The target is a cyclic nucleotide-binding domain-containing protein from Bacteroidota.

Target sequence: MKSLLEHISRFVALDNYETDKLSHFGKLLLLKKKDFLWKEGQICRAQYFVIKGCLRLYYLNEKGQEQITQFAIENWWIADIRSLDMRQPSVFHLQAVENSEVLSLDIDSMNQLLEAVPRLEKYFRLVQQRAYGATQQRLRFLHSLSKEEQYRQFIQAFPGFTERIPQYMLASYLGFTPEYLSELRKKHAASIS

Starting minibinder: MSRATRPFTPEVLERLKAEARREPDPRKAEAAIITLDWAIFELGDHGNMTELQAEEVADALLR

The two are predicted to dock like this:
Amino acid sequence: MKSLLEHISRFVALDNYETDKLSHFGKLLLLKKKDFLWKEGQICRAQYFVIKGCLRLYYLNEKGQEQITQFAIENWWIADIRSLDMRQPSVFHLQAVENSEVLSLDIDSMNQLLEAVPRLEKYFRLVQQRAYGATQQRLRFLHSLSKEEQYRQFIQAFPGFTERIPQYMLASYLGFTPEYLSELRKKHAASIS
Amino acid sequence: MSRATRPFTPEVLERLKAEARREPDPRKAEAAIITLDWAIFELGDHGNMTELQAEEVADALLR
């Protein structure tokens, strides 16, 4: 797949033979908006690469409210790594936010791919390290800034993304109530000249 | 070639953070640096950001 090959090339160089091998692994999935890849209680059995669209990972709190912990857009990998690795039921749902196209690599396919193209070990290690670093920086962002500053900085840093998703999901992702986000949106709109 | 097509690099991130440190308002500077660290990790390594886009984001964070 072209978008995956382009993403891999940012980290490692594959020759034509390795590129051809890669094209034989994984399963292409077409998801409609609101489709689930899994729901709470099911085991995550694959890692997913987003070719097009947007996925969200969320759990339900004690009040039954959705708490979004992660989004994934084009060129991102997403899974419940603990569920995948330990073969334990996930506490999360993985759901398409919009019509999406994803590549699914189950554990057996991943192992076969890494045997056929060992250079991809470096790719996945680097991608996972970068994803972990991003999680650390997100925690720093959420704990270091006031909620008003978080909103202002986020919409400036991710303007295309904030327009792609429903605002209640943005509120959940930032740890806001929908009502508070609405107040911040009004404040921001009033301050724009 | 062009900044509009060149992918973002870690060197660009460090340059943008150094520029943000020069902001006279220390609260603005800190917020921009923290946001750059997160936004660039989330977007830059996934091929979703060019060098020009990273520069534009950094400018917007300081406004």
């Amino acid at each position: 797949m072209k978008s995956l090959l382009e993403h891999i090339s940012r980290f490692v160089a594959l020759d034509n033979y390795e590129t051809d091998k890669l094209s034989h692994f994984g399963k292409l999935l077409l998801l409609k908006k609101k489709d689930f890849l899994w729901k709470e209680g099911q085991i995550c059995r694959a890692q997913y690469f987003v070719i097009k669209g947007c996925l969200r990972l969320y759990y339900l709190n004690e009040k039954g409210q959705e708490q979004i912990t992660q989004f994934a857009i084009e060129n991102w990998w997403i899974a419940d790594i603990r569920s995948l690795d330990m073969r334990q039921p996930s506490v999360f749902h993985l759901q398409a936010v919009e019509n999406s196209e994803v590549l699914s690599l189950d554990i057996d396919s991943m192992n076969q791919l890494l045997e056929a193209v060992p250079r991809l070990e470096k790719y996945f290690r680097l991608v996972q390290q970068r994803a972990y670093g991003a999680t650390q920086q997100r925690l720093r962002f959420l704990h270091s800034l006031s909620k008003e500053e978080q909103y202002r900085q986020f919409i400036q840093a991710f303007p295309g993304f904030t327009e792609r998703i429903p605002q209640y999901m943005l509120a959940s992702y930032l740890g806001f109530t929908p009502e508070y986000l609405s107040e911040l949106r009004k404040k921001h709109a009033a301050s724009i000249s | 070639m062009s900044r509009a097509t060149r992918p973002f690099t870690p060197e660009v991130l460090e340059r943008l953070k150094a520029e943000a440190r020069r902001e006279p308002d220390p609260r603005k500077a800190e917020a921009a640096i923290i946001t750059l660290d997160w936004a660039i990790f989330e977007l830059g390594d996934h091929g979703n950001m060019t060098e020009l886009q990273a520069e534009e984001v950094a400018d917007a964070l300081l406004r």

All structures and outcomes here are computed predictions, and real binding may differ.

Q: The binder's Phe41, in its second helix, rests against the target's Gly133, Ala134 and Gln137. Which way does predicted affinity move with F41R?

A: Sharply downward, and no reliable pose emerges. The small target residues probably form a flat patch that suits an aromatic ring better than a flexible, charged chain. The starting design remains the parent sequence, the best so far and the base for the next trial.

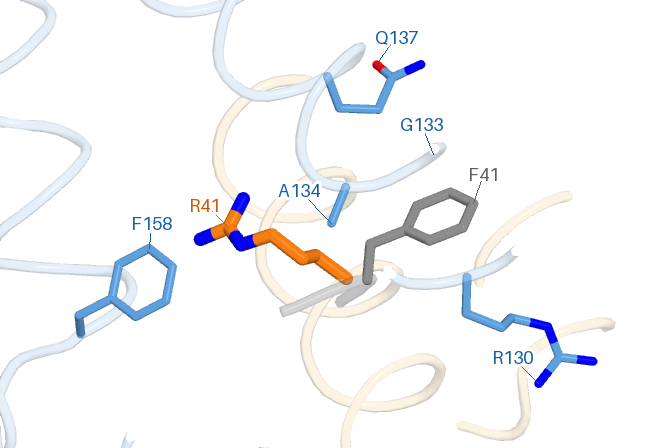
F41R overlaid on the earlier pose near Gly133, Ala134 and Gln137, with the old side chain gray, the new one orange and target residues blue. The close-ups each come from a single predicted structure, whose polar contacts are dashed; only those that persist from model to model count as bonds in the text.

Q: The binder's Ile34 touches the target's Arg140 and Phe141, Ala39 touches Phe158, and the loop residue Asp45 forms a salt bridge with Arg130. How does I34F/A39I/D45M fare against the parent sequence?

A: It is predicted to fare far worse, with no dependable pose, and is dropped. Methionine cannot form the salt bridge, and the two larger helix residues may crowd the interface.

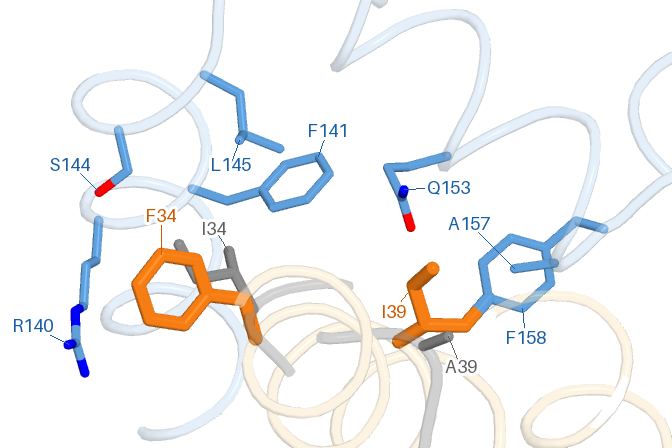
I34F and A39I near the target's Arg140, Phe141 and Phe158.

Q: The binder's Ile33 grazes the target's Arg140, and Ala39 meets Phe158. In the third helix, Ala60 and Leu61 lie against the target's Gln156 and Gln153. Is I33E/A39G/A60K/L61K an upgrade?

A: No, a large predicted downgrade, and it is discarded. The binder cannot be placed with confidence. Three nonpolar side chains become charged and glycine tends to weaken helices, so both fold and interface may suffer.

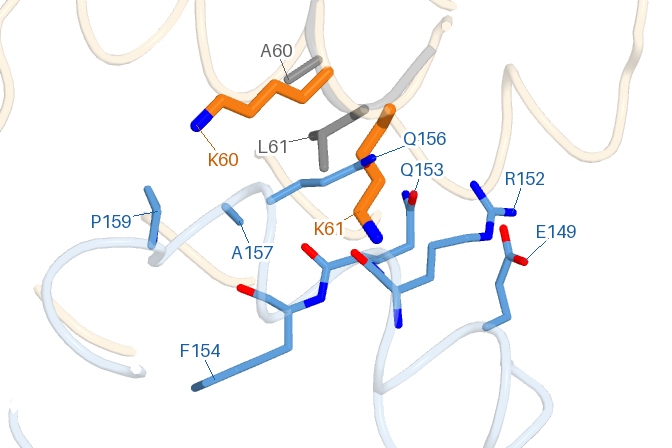
L61K and A60K overlaid on the earlier pose beside the target's Gln153 and Gln156.

Q: The binder's Ala39 offers only a methyl group to the target's Phe158. Where does A39V take the modelled affinity?

A: Upward. Val39 still meets Phe158, and a little more nonpolar bulk probably fits that ring better. The binder's loop also gains hydrogen bonds, from His46 to the target's His7 and from Asn48 to Asn75. This variant becomes the parent sequence.

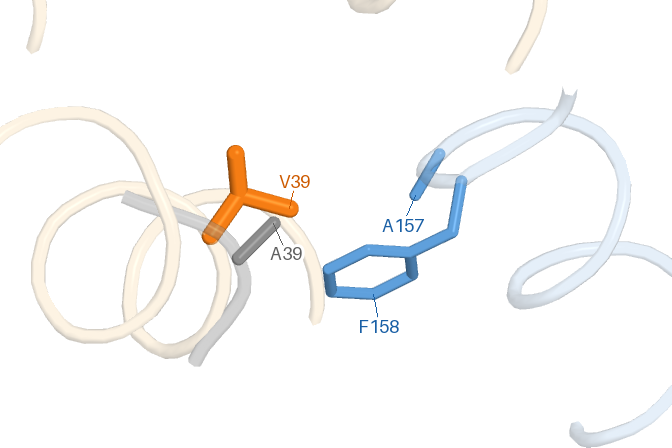
A39V beside the target's Ala157 and Phe158.

Q: The binder's Trp38 sits among the target's Gln137, Arg138, Phe141, Phe154, Phe158 and Tyr173. His46, in the loop, hydrogen-bonds to the target's His7 and Asn75 and touches Trp76, while Ile40 and Glu56 make no lasting contact. How does W38Y/I40Y/H46M/E56R compare?

A: It fares better in the prediction, and all four swaps carry forward. Tyr38 stays in the pocket and hydrogen-bonds to the target's Tyr173. Met46 bonds through its backbone to His7 and Asn75 and lies against Trp76, Arg130 and Ala131. Val39 now also reaches the target's Ala157, while Tyr40 and Arg56 find no steady partner. The tyrosine bond and methionine packing may both help, but neither is tested alone.

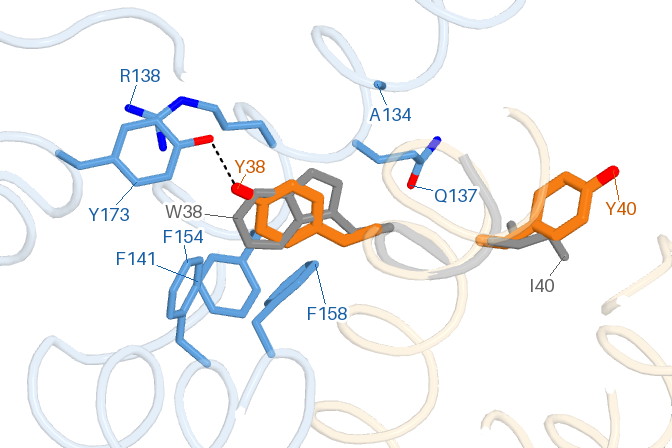
W38Y and I40Y, with the target's Phe141, Phe154, Phe158 and Tyr173.

Q: The binder's Val39, Glu42 and Leu43 all touch the target's Phe158, with Val39 also on Ala157 and Glu42 on Trp76 and Ala134. Met46 covers the target's Trp76, Arg130 and Ala131. Does V39I/E42M/L43I/M46E count as an upgrade?

A: No, a predicted downgrade, so the parent sequence stands. Met42 and Ile43 keep the old contacts, but Ile39 loses Phe158. Glu46 bonds to the target's His7 and Arg10 while giving up methionine's packing, and the binder's Val57 leaves Ala157. The lost nonpolar contact may outweigh the polar gains.

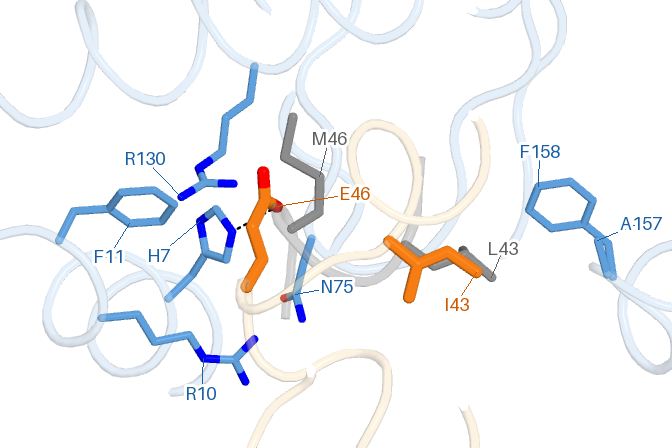
M46E and L43I near the target's His7, Arg10 and Phe158.

Q: In the binder's loop, Asp45 pairs with the target's Arg130, Met46 lies on Trp76, Arg130 and Ala131, and Asn48 hydrogen-bonds to Glu74 and Asn75. Leu61 touches the target's Gln153, Gln156 and Ala157. In which direction does D45E/M46F/N48I/L61M shift the expected affinity?

A: Downward, and the swaps are set aside. Glu45 only brushes Arg130, and Ile48 touches Asn75 without hydrogen bonding. Phe46 settles on the target's Arg10, Phe11 and Arg130, and Met61 stays on Gln153 and Ala157. The loop's lost polar links are a plausible cause.

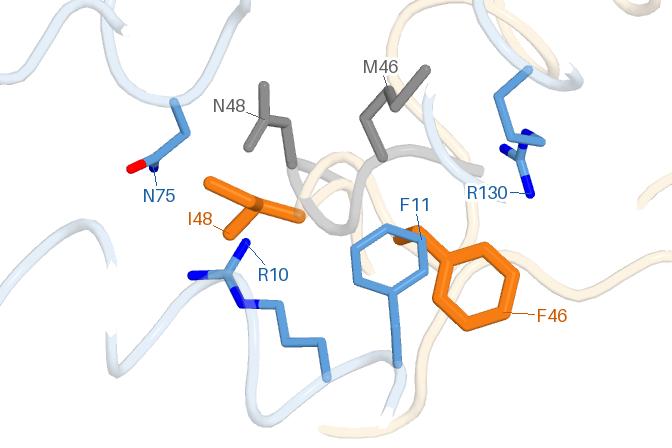
M46F and N48I near the target's Arg10, Phe11 and Asn75, with the old binder overlaid on the new pose.

Q: The binder's Arg27, in the second helix, forms a salt bridge with the target's Glu149 and a hydrogen bond to the Ser144 backbone. Glu42 touches the target's Trp76, Ala134 and Phe158, while Ala60 and Leu61 line the stretch from Gln153 to Ala157. How does R27E/E42D/A60L/L61M do?

A: Far worse, by prediction, and it is not kept. Glu27 loses both links, probably because it shares Glu149's charge. The shorter Asp42 no longer packs against Trp76 or Ala134. Leu60 and Met61 hold similar ground, but the binder's Thr35 loses its hydrogen bond to Gln153.

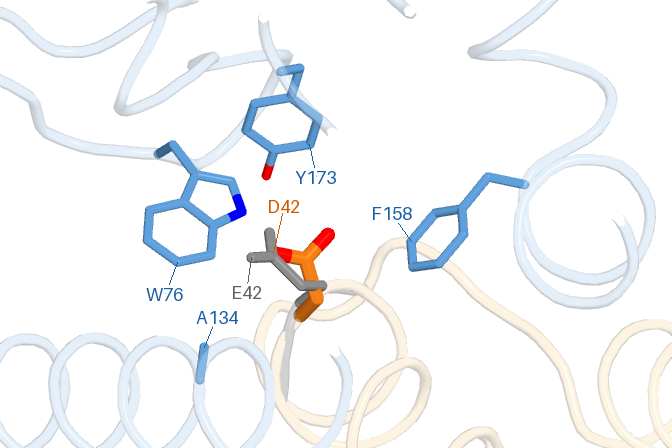
E42D among the target's Trp76, Ala134 and Phe158.

Q: The binder's Pro10, in the first helix, has no steady target contact. Ala31 touches the target's Leu145 and Gln153, and Met46 lies on Trp76, Arg130 and Ala131. Is P10L/A31V/M46F an upgrade?

A: Yes, a predicted upgrade, and it becomes the parent sequence. Leu10 stays off the interface, and Val31 brings more nonpolar surface to the same partners. Phe46 rests on the target's Arg10 and Phe11, bonding to Arg10 through its backbone. The binder's Asn48 trades Glu74 and Asn75 for Arg10, and Glu42 loses its backbone bond to Trp76. M46F also appeared in a losing variant, so its value may depend on its neighbors, or the gain may come from the other swaps.

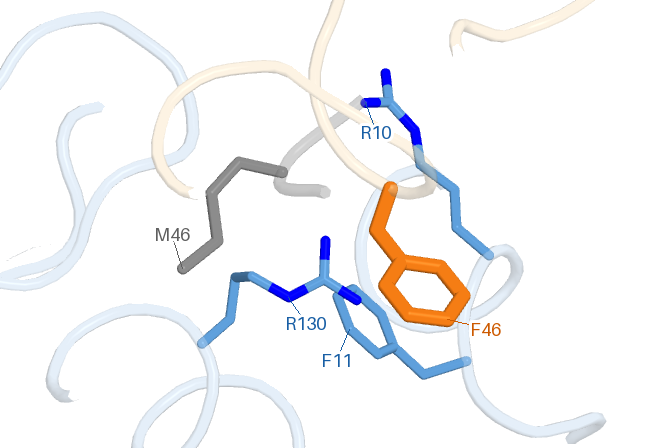
M46F near the target's Arg10, Phe11 and Arg130, with the old binder overlaid on the new pose.

Q: The binder's Tyr40 now leans on the target's Arg130, while Val57, Ala60 and Leu61 in the third helix meet Ala157, Gln156 and Gln153 respectively. What happens to computed affinity with Y40E/V57Y/A60L/L61Q?

A: It falls steeply, and the parent sequence stays. Tyr57 and Gln61 hydrogen-bond to Gln153, and Leu60 keeps Gln156. However, Glu40 leaves Arg130, and the binder's Val39 and Glu42 lose packing. A bulkier third helix may be disturbing the second helix's fit.

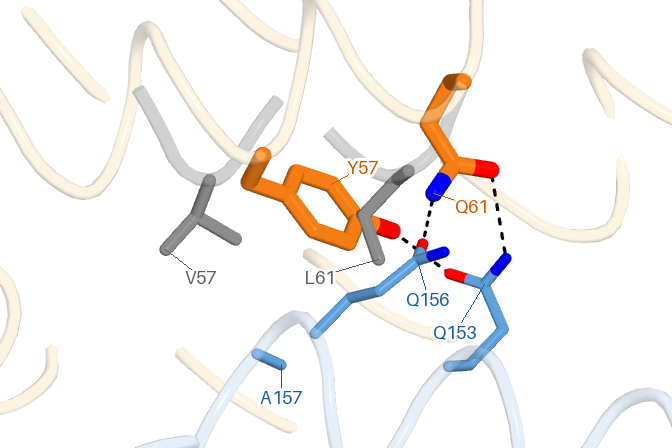
V57Y and L61Q against the target's Gln153, Gln156 and Ala157.

Q: The binder's Glu30, in the second helix, makes no lasting contact with the target. How does E30R fare?

A: About equally in the prediction, so the parent sequence is retained. Arg30 just grazes the target's Ser144, and the binder's Asn48 regains its bond to Asn75. This position probably lies too far toward the rim for its charge to matter much.

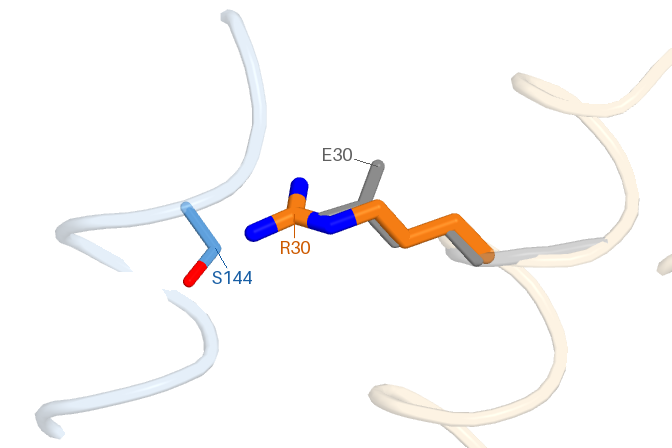
E30R near the target's Ser144.

Q: The binder's Glu42 touches the target's Trp76, Ala134 and Phe158. Gly47, in the loop, bonds through its backbone to the target's Arg10, and Val57 meets Ala157. Would E42V/G47W/V57Y be an upgrade?

A: No, the model shows a large downgrade, and it is dropped. Trp47 adds contact with the target's Asn75 and Trp76, and Tyr57 with Gln156 and Pro159, but Val42 misses Ala134. The binder's Thr35 also loses its bond to Gln153, and Asp45 its packing on Arg130. The big rings may gain surface by unsettling existing contacts.

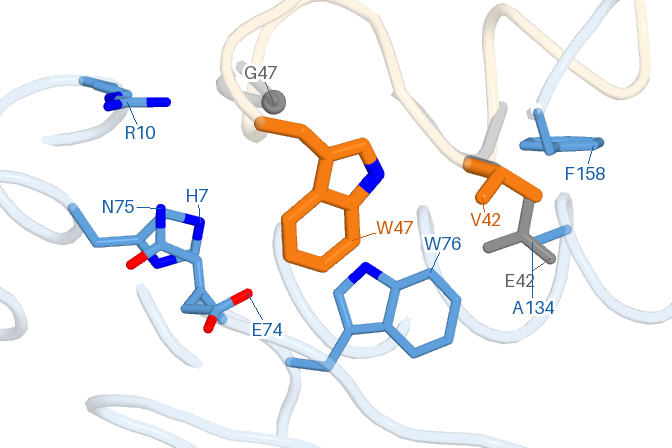
E42V and G47W near the target's Arg10, Asn75, Trp76 and Phe158.

Q: The binder's Val31 touches the target's Leu145 and Gln153, Tyr38 fills the aromatic pocket and bonds to Tyr173, and Phe46 rests on Arg10 and Phe11. Which way does V31F/Y38E/F46H send predicted affinity?

A: Far downward, without a trustworthy pose, so nothing carries over. Putting a carboxylate among the target's Phe141, Phe154 and Phe158 is a likely cost, though the other swaps may contribute.

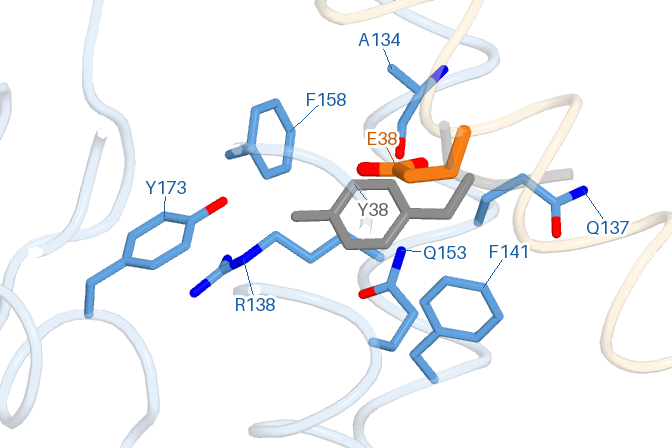
Y38E near the target's Arg138, Phe141, Phe158 and Tyr173.

Q: The binder's Ile34 touches the target's Arg140, Phe141 and Leu145, Asp45 pairs with Arg130, and Val57 meets Ala157. How does I34V/D45G/V57I measure up?

A: It is expected to fare much worse and is discarded. Val34 and Ile57 keep the same partners, while Gly45 hardly reaches Arg130. The missing salt bridge and a floppier loop are plausible reasons, although the smaller Val34 may also fit less snugly.

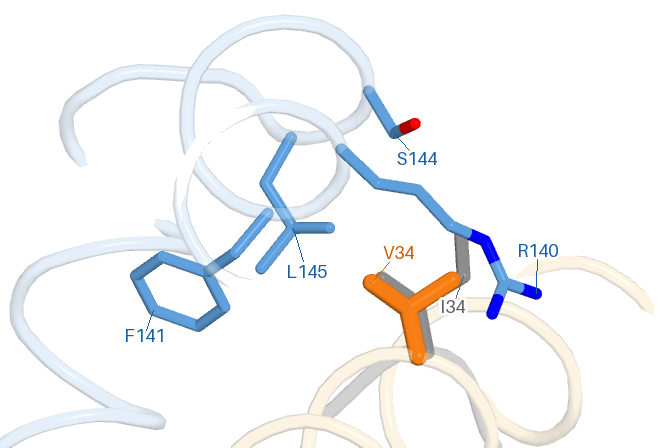
I34V beside the target's Arg140, Phe141 and Leu145.

Q: The binder's Asp37, in the second helix, touches the target's Gln137 and forms a salt bridge with Arg140. Is D37R an upgrade?

A: No, a steep predicted downgrade, and Asp37 stays. Arg37 hydrogen-bonds to Gln137 but brings a positive charge close to Arg140. The binder's Phe46 also shifts from the target's Arg10 and Phe11 to His7 and Trp76. Since this swap comes alone, it is good evidence that turning attraction into repulsion here is costly.

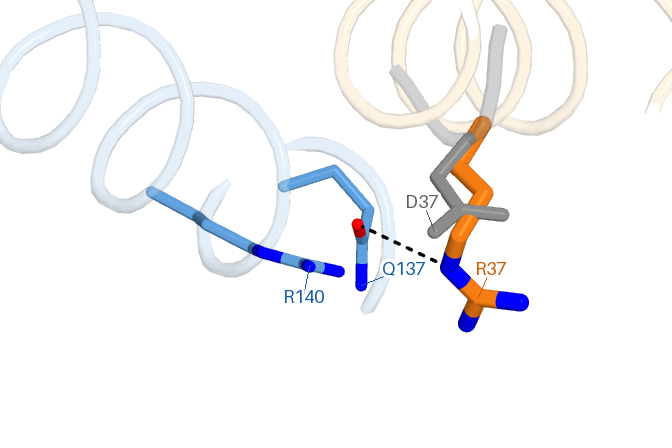
D37R beside the target's Gln137 and Arg140.

Q: The binder's Phe41 covers the target's Arg130, Gly133, Ala134 and Gln137, and Phe46 rests on Arg10 and Phe11. Val57 and Leu61 meet the target's Ala157 and Gln153. Where does modelled affinity go with F41N/F46I/V57F/L61H?

A: A long way down, leaving the parent sequence in place. Asn41 loses Arg130, and Ile46 exchanges Arg10 for Arg130. Phe57 adds Gln156 and His61 hydrogen-bonds to Gln153, but the binder's Tyr38 slips off Phe154. As with F41R, a polar residue probably cannot replace the ring, though here it is one swap of four.

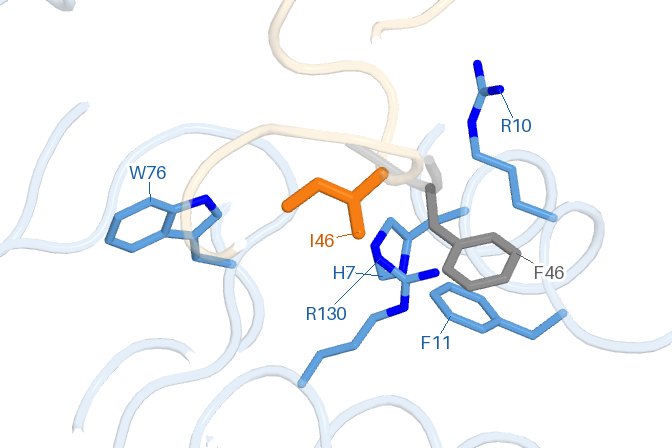
F46I near the target's Arg10, Phe11 and Arg130.

Q: The binder's Arg27 links to the target's Ser144 and Glu149, while Tyr40 touches Arg130 and Asp45 pairs with it. How does R27L/Y40E/D45K compare with the parent sequence?

A: It comes out far worse in the prediction, lacks a credible pose and is not adopted. Two salt bridges are removed, and Lys45 would probably repel Arg130.

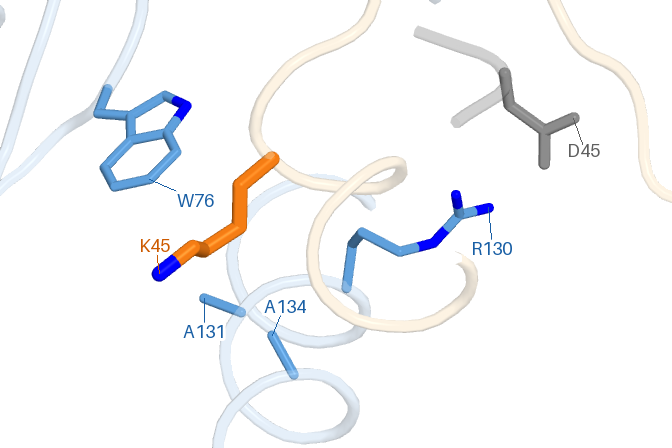
D45K overlaid on the earlier pose near the target's Arg130.

Q: The binder's Ile34 lies against the target's Arg140, Phe141 and Leu145. Thr35 touches Phe141 and hydrogen-bonds to Gln153, and Ala60 meets Gln156. Is I34Q/T35V/A60L an upgrade?

A: No, another large predicted downgrade, with the pose left uncertain, and it is dropped. Glutamine brings an amide to a largely nonpolar patch, and valine lacks threonine's bonding hydroxyl. Either could matter, as could the larger Leu60.

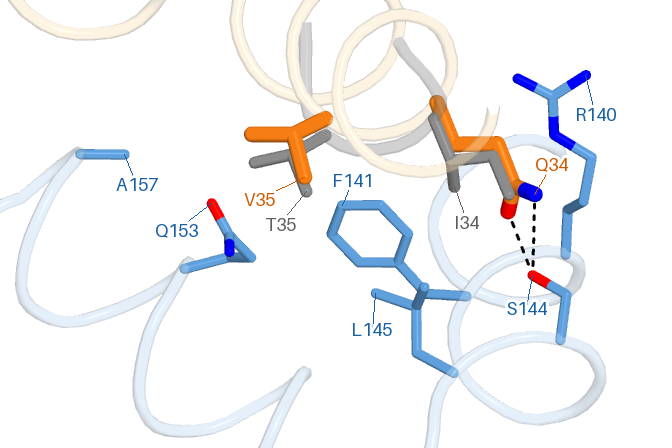
I34Q and T35V near the target's Phe141, Leu145 and Gln153.

The best design overall comes from the P10L/A31V/M46F trial and differs from the start by P10L/A31V/W38Y/A39V/I40Y/H46F/E56R. It is predicted to bind far better than the start, with a confidently modelled interface.

Final minibinder: MSRATRPFTLEVLERLKAEARREPDPRKAEVAIITLDYVYFELGDFGNMTELQAERVADALLR

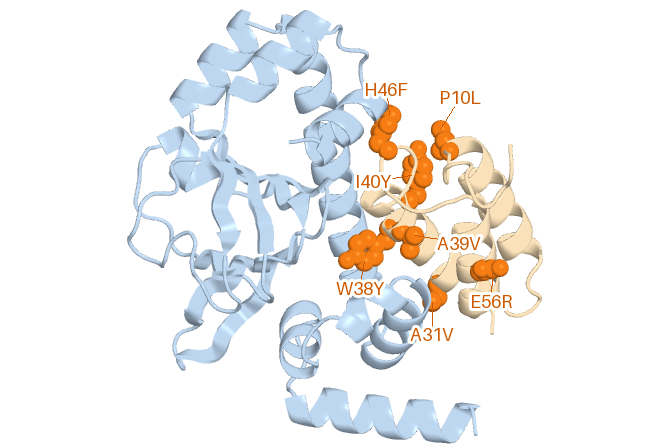
The final complex, with the target pale blue, the binder pale orange and side chains that differ from the start as orange spheres.

The predictions favor a binder whose second helix carries the interface. Position 38 suits an aromatic residue, with tyrosine able to bond to the target's Tyr173, and position 41 suits phenylalanine over Gly133 and Ala134. The binder's Val31, Ile34, Val39 and Leu43 supply moderate nonpolar bulk against the target's Leu145, Phe141 and Phe158, while Thr35 bonds to Gln153.

Around this core, the predictions favor complementary charges: the binder's Arg27, Asp37 and Asp45 opposite the target's Glu149, Arg140 and Arg130. A large nonpolar residue at loop position 46 features in the two best designs.

They disfavor reversing those charges, putting polar residues at 34 or 41 or a charge at 38, and adding bulk at 57 and 60. Only A39V, F41R, D37R and the roughly neutral E30R are tested alone, so the remaining preferences are less certain.